Client: How does a nanobody grip a helical surface where nonpolar side chains lie among acids and lysines? My target is a Bacillus thiamine-binding protein domain-containing protein.

Target: MAIADVTIIPIGTKTPSVSEYVADVQKILEGYKAAGKIKFQLTPMNTLIEGELSDLFAVIQDIHEAPFHKGLHRVATNIRIDDRRDKETTLESKIKSVSKHLQQ

Starting nanobody: QLQLVESGGGLVQAGGSLRLSCTASGRIFFWGWFRQGPGKEREFVALIRVERDITYYADSVKGRFTISRDNAKNTLYLQMNSLKSEDTAVYYCAAIRDFDEQSDSSLYWGKGTRVTVSS

Predicted complex (target, then binder):
């Protein structure tokens, strides 16, 4: 499971389509959520998405496209992914190290 | 407007199989199946992200149900195998129409087709 922080920044003149592509983004996120693949929090500033890494990239690609579908020509998308894998091995090593140290 | 027409429901014995079909009159972004059992809320069954051909399943149907489509016929299928009594429900075809510059995103539902699984 990973968490993505996604900010979609359309580049160009402001048009009525801003509210329309945001609605598309919400519908896309709701579709993936209904499929049980993600959880999300959509804010005015960004979108937080939790899920498996492959699902996150599928979602991100779909929401990045939304402004283009509404006639915009450029989109800059900032993505930060926090992907926690194999922390159990690291956590186990730390717990085991502390436990052995206390015995010694 | 997007029209969705389901077919293929019926009565089937437990352990049996049934294939549902849904035809559509347009381009689709998400296409899938939901179901509503007696006294229950409508629940997710399966979904396809059409352009990417990526499929998703509810845990309760994984390994038993397969979603697929035929592009030439603009038809979605749900192959239901190893049917159980708890699969008894009205099955709804659902879709989000493909987005474009001039249209709102819209969620469309079919009228549903009844599946009854007898023991």
């Amino acid at each position: 499971m990973a968490i993505a922080d996604v900010t979609i920044i359309p580049i160009g003149t402001k048009t009525p389509s801003v509210s329309e592509y945001v609605a598309d983004v919400q519908k896309i996120l709701e579709g993936y959520k209904a499929a049980g693949k993600i959880k999300f929090q959509l804010t005015p500033m960004n979108t937080l998405i939790e899920g498996e890494l492959s699902d996150l990239f599928a979602v991100i690609q779909d929401i990045h496209e939304a402004p283009f579908h509404k006639g915009l020509h450029r989109v800059a998308t900032n993505i930060r992914i926090d992907d926690r894998r194999d922390k159990e091995t690291t956590l186990e090593s730390k717990i085991k190290s502390v436990s052995k140290h206390l015995q010694q | 407007q997007l029209q969705l027409v389901e077919s293929g429901g019926g009565l089937v014995q437990a352990g049996g199989s049934l294939r549902l079909s849904c035809t559509a009159s347009g381009r689709i972004f998400f296409w899938g199946w939901f179901r509503q059992g007696p006294g229950k809320e409508r629940e997710f069954v399966a979904l396809i992200r059409v352009e990417r051909d990526i499929t998703y399943y509810a845990d309760s149907v994984k390994g038993r149900f397969t979603i697929s489509r035929d592009n030439a016929k603009n038809t979605l299928y749900l192959q239901m195998n190893s049917l159980k009594s708890e699969d008894t429900a009205v099955y709804y075809c659902a879709a989000i129409r493909d987005f474009d510059e001039q249209s709102d995103s819209s969620l469309y539902w079919g009228k549903g087709t009844r599946v009854t699984v007898s023991s």

Consultant: It has to cover the nonpolar surface without stranding charges away from water. The structures and binding outcomes here are all computed, with nothing measured. Numbering is sequential along each chain rather than by an antibody scheme, and every change is to the binder.

Client: Ser103 makes a backbone hydrogen bond with target Lys70. After Ser103Leu, how well does it bind?

Consultant: Probably less well than before. The design has no reliable pose, so the cause is unclear.

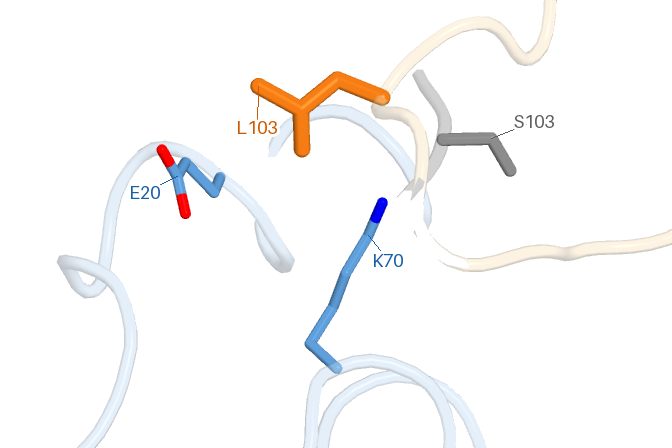
Ser103Leu, old side chain gray and new orange, with target Glu20 and Lys70 in blue. In every panel, a dashed line is a polar contact in that particular model; the text counts only contacts that most of the models share.

Client: Phe99 rests against target Asp24, Ile28 and His69. If I introduce Phe99Leu, does binding go down?

Consultant: No, it is predicted to hold steady, though leucine's placement is uncertain. The starting sequence remains the working design.

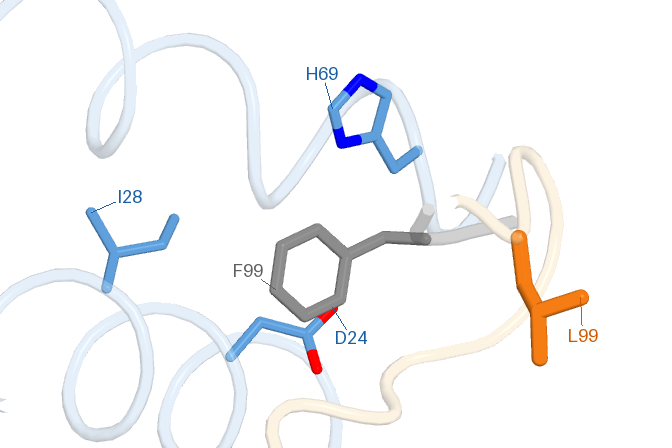
Phe99Leu with target Asp24, Ile28 and His69.

Client: Arg49 forms a salt bridge with target Asp62. Glu101 bonds backbone to backbone with target His69 and touches Lys70 and Gly71. Is Arg49Tyr/Glu101Thr neutral?

Consultant: No, it is predicted to be detrimental. Losing the salt bridge may matter, but with two changes and no trustworthy pose, neither can take the blame.

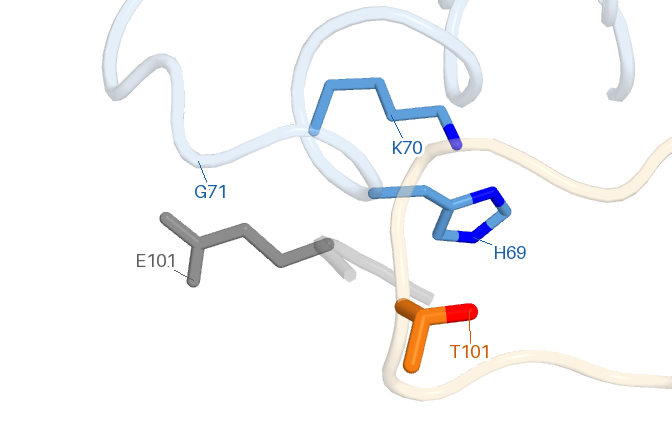
Glu101Thr with target His69, Lys70 and Gly71.

Client: Ile54 grazes target Ala58, while Ser105 touches target Asp24 and Lys27, hydrogen-bonding to the former. How is binding after Ile54Arg/Ser105Ala?

Consultant: Probably far better, and this becomes the working design. Arg54 forms a salt bridge with target Asp55, and Ala105 keeps both neighbors, with a backbone hydrogen bond to Asp24. Binder Phe99 reaches target Ala66, and binder Asp104 pairs with target Lys70, though it also nears Asp24. The new charge pairs may help, but neither change is tested alone.

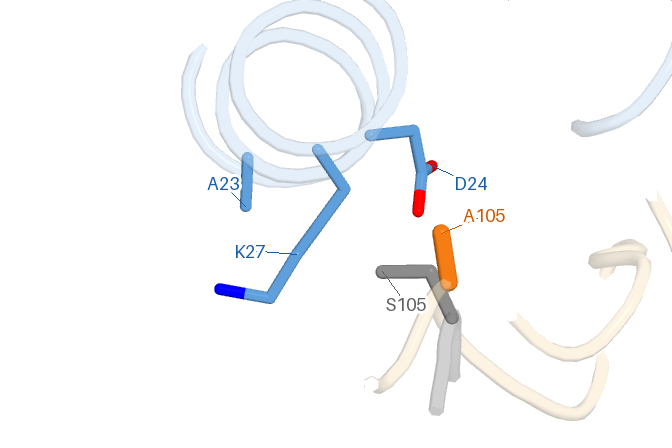
Ser105Ala with target Ala23, Asp24 and Lys27.

Client: Arg52 touches target Gln61 and forms a salt bridge with Asp62. Does Arg52Leu lower binding?

Consultant: No, predicted binding goes up, and the change is carried forward. Leu52 lies against target Asp62 and the pose shifts. Binder Phe29 leaves Asp62 for target Asp24 and Lys27, and binder Arg54 loses its salt bridge. Since binder Arg49 already pairs with Asp62, a second arginine may be worth less than the new fit.

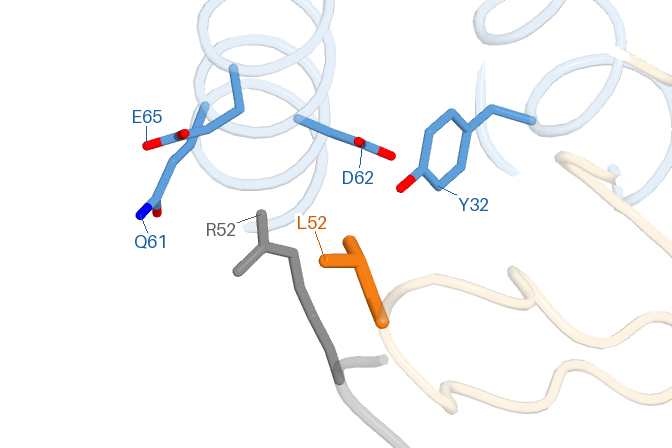
Arg52Leu with target Tyr32, Gln61, Asp62 and Glu65.

Client: Thr55 and Asp104 have no lasting target contact in this pose. Is Thr55Lys/Asp104Pro neutral?

Consultant: No, it is predicted to be very detrimental. Lys55 finds no partner, Pro104 only brushes target Gln26, and binder Leu47 and Phe99 lose target Ala34 and Glu20, respectively. Proline may distort the loop, but the lysine could also contribute.

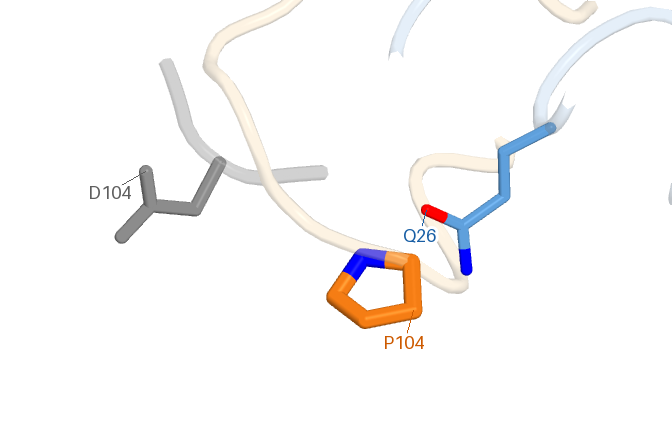
Asp104Pro with target Gln26.

Client: Phe99 now lies against target Glu20 and Ala23, with a backbone hydrogen bond to Asp24. How well does the working design bind after Phe99Leu?

Consultant: Probably far less well, and no dependable pose emerges. The ring seems to matter more in its new location, so a change tolerated earlier can become costly.

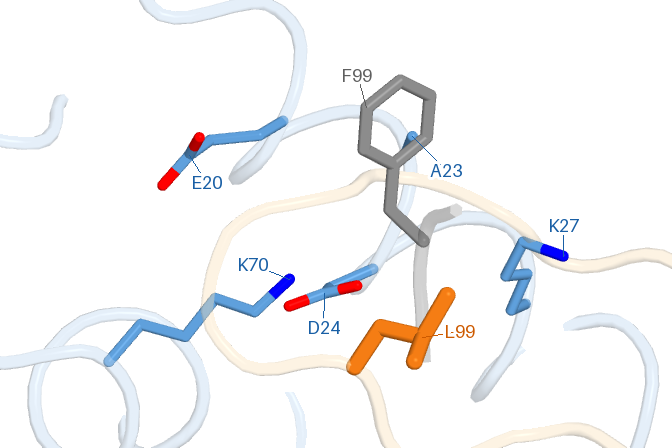
Phe99Leu with target Glu20, Ala23, Asp24, Lys27 and Lys70.

Client: Ser103 now lacks a regular target partner. If I introduce Ser103Leu here, does binding go down?

Consultant: Yes, it is expected to drop. Leu103 skims target Ala23, while binder Phe99 loses both that residue and target Glu20. The extra bulk may unsettle the loop, outweighing gains such as binder Glu51's hydrogen bond to target His69.

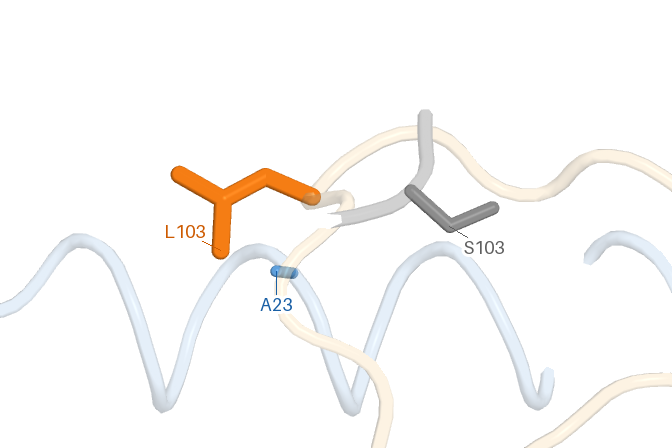
Ser103Leu with target Ala23.

Client: Leu107 makes no persistent target contact. Is Leu107Phe neutral for binding?

Consultant: Yes, neutral by prediction. The ring reaches target Ala34, but binder Leu47 already covers that residue, perhaps leaving little to gain. The working design keeps Leu107.

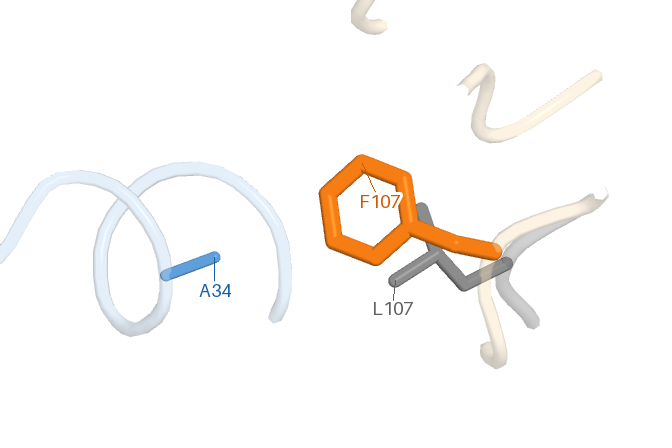
Leu107Phe with target Ala34.

Client: Glu101 also lacks a steady partner now. How is binding after Glu101Ser/Leu107Phe?

Consultant: Probably about as good as before, and neither change is kept. Ser101 stays unengaged and Phe107 again meets target Ala34. Binder Phe99 loses its contacts, possibly offset by a new salt bridge from binder Arg27 to target Asp24.

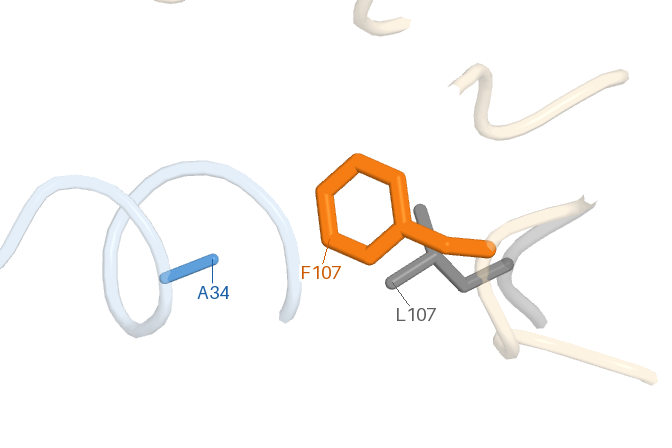
Leu107Phe, from the paired change, with target Ala34.

Client: Asp100 has no stable hold on the target either. Does Asp100Gly lower binding?

Consultant: Yes, predicted binding drops sharply. Gly100 gains no contact, and neighboring Phe99 loses target Glu20, Ala23 and Asp24. Glycine's flexibility may loosen the loop that positions the ring.

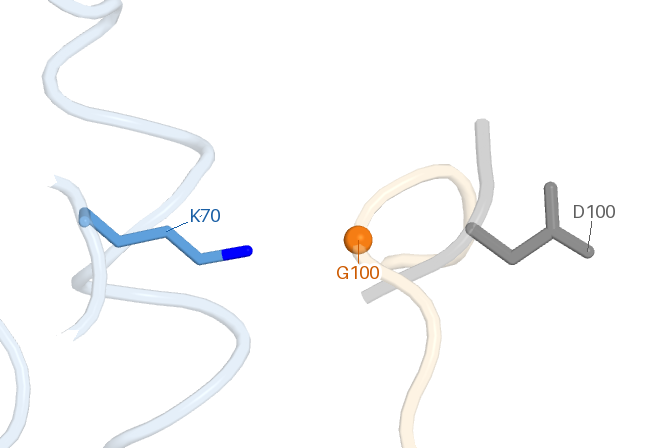
Asp100Gly with target Lys70.

Client: Phe30 nestles against target Ile28, Gly31 and Tyr32. Is Phe30Tyr a neutral change?

Consultant: No, it is predicted to be highly detrimental, with no convincing pose. A helical glycine lets a ring approach closely, and my inference is that the added hydroxyl lacks room or a hydrogen-bond partner there.

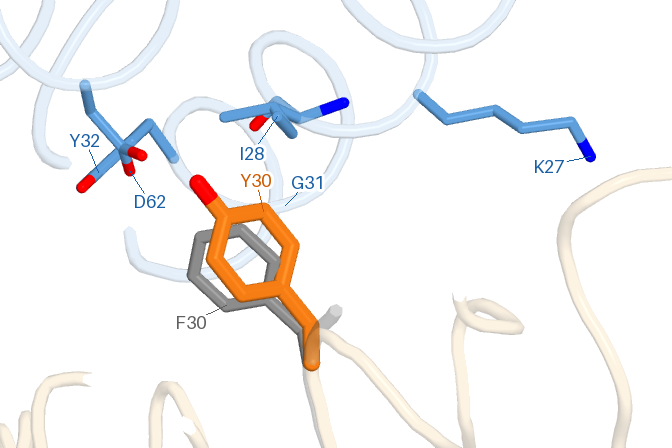
Phe30Tyr with target Lys27, Ile28, Gly31, Tyr32 and Asp62.

Client: Asp98 lies against target Lys70 in a salt bridge. After Asp98Lys, how well does it bind?

Consultant: Probably less well. Lys98 has no lasting contact, and the pose shifts, drawing binder Phe29 from target Asp24 and Lys27 back to Asp62. Reversing the charge plausibly removes an anchor.

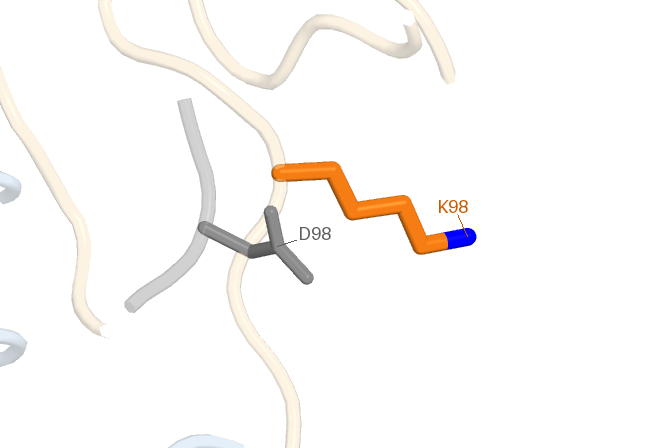
Asp98Lys, with no target residue near enough to draw.

Client: Arg49 touches target Ile28 and pairs with Asp62. If I introduce Arg49Tyr alone, does binding go down?

Consultant: Yes, it is predicted to fall steeply. There is no reliable pose to inspect, but tyrosine cannot supply the charge that probably compensates target Asp62.

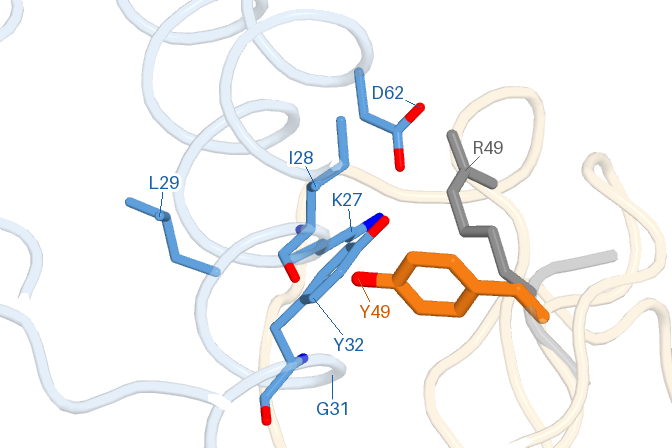
Arg49Tyr with target residues including Ile28, Tyr32 and Asp62.

Client: Is Phe99Leu/Asp100Gly neutral? It replaces the residue on target Glu20, Ala23 and Asp24, along with its unengaged neighbor.

Consultant: No, it is computed to be very detrimental, like each change alone in this working design. Leu99 merely grazes target Lys27, and Gly100 makes a backbone hydrogen bond to it. The pose shifts, parting binder Leu47 from target Ala34 and binder Leu52 from target Asp62. The new contacts apparently cannot replace the lost packing.

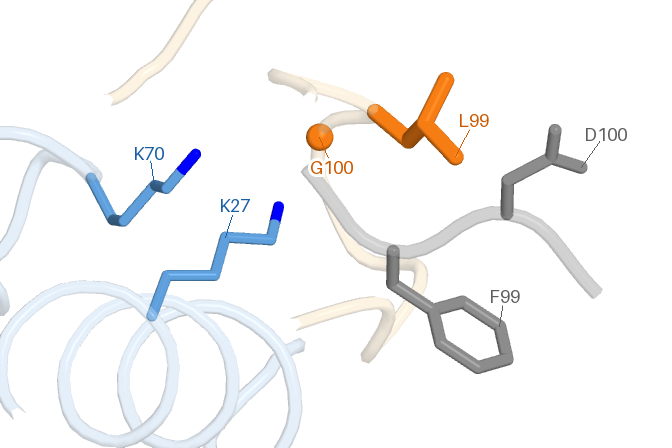
Phe99Leu/Asp100Gly with target Lys27 and Lys70.

Client: With Asp98 paired to target Lys70 and Glu101 free, how is binding after Asp98Glu/Glu101Ser?

Consultant: Probably about the same. Glu98 keeps the salt bridge, though it nears the like charge of target Asp24, and Ser101 remains free. Charge seems to matter more than length at position 98. The working design stands.

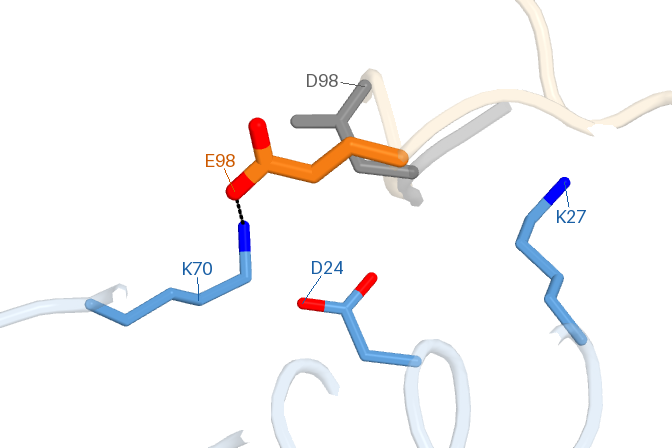
Asp98Glu with target Asp24, Lys27 and Lys70.

Client: Which design comes out best overall?

Consultant: Arg52Leu/Ile54Arg/Ser105Ala, which has a confidently modelled interface and is predicted to bind far better than the start.

Its sequence: QLQLVESGGGLVQAGGSLRLSCTASGRIFFWGWFRQGPGKEREFVALIRVELDRTYYADSVKGRFTISRDNAKNTLYLQMNSLKSEDTAVYYCAAIRDFDEQSDASLYWGKGTRVTVSS

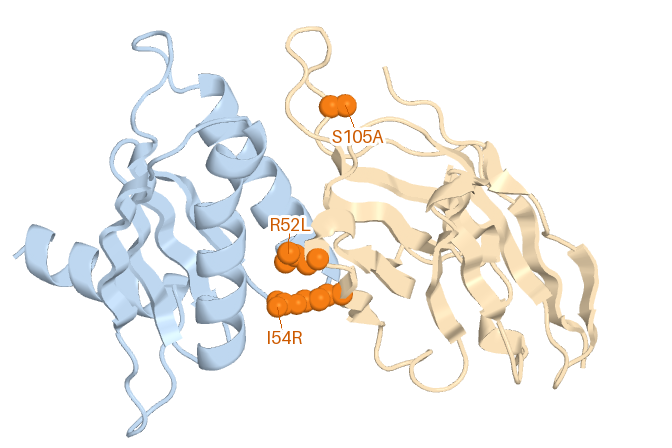
The final complex, target pale blue and binder pale orange, with side chains that differ from the start as orange spheres.

Client: So what does this target want from a binder?

Consultant: The predictions favor nonpolar cover for its helix: binder Phe30 over target Ile28, Gly31 and Tyr32, and binder Phe99 over target Glu20 and Ala23. Binder Phe29, Phe44, Leu47, Tyr56 and Ile96 extend that cover, though none is varied. They also favor opposite charges alongside it, with binder Arg49 for target Asp62 and an acid at binder position 98 for target Lys70.

Within the binder, leucine is preferred to arginine at 52, while Arg54 and Ala105 are supported only as a pair. The predictions argue against tyrosine at 30 or 49, lysine at 98, leucine at 99 in this pose, and Thr55Lys/Asp104Pro. They also disfavor glycine at 100 and leucine at 103, where residues with no steady target contact appear to keep Phe99 in place.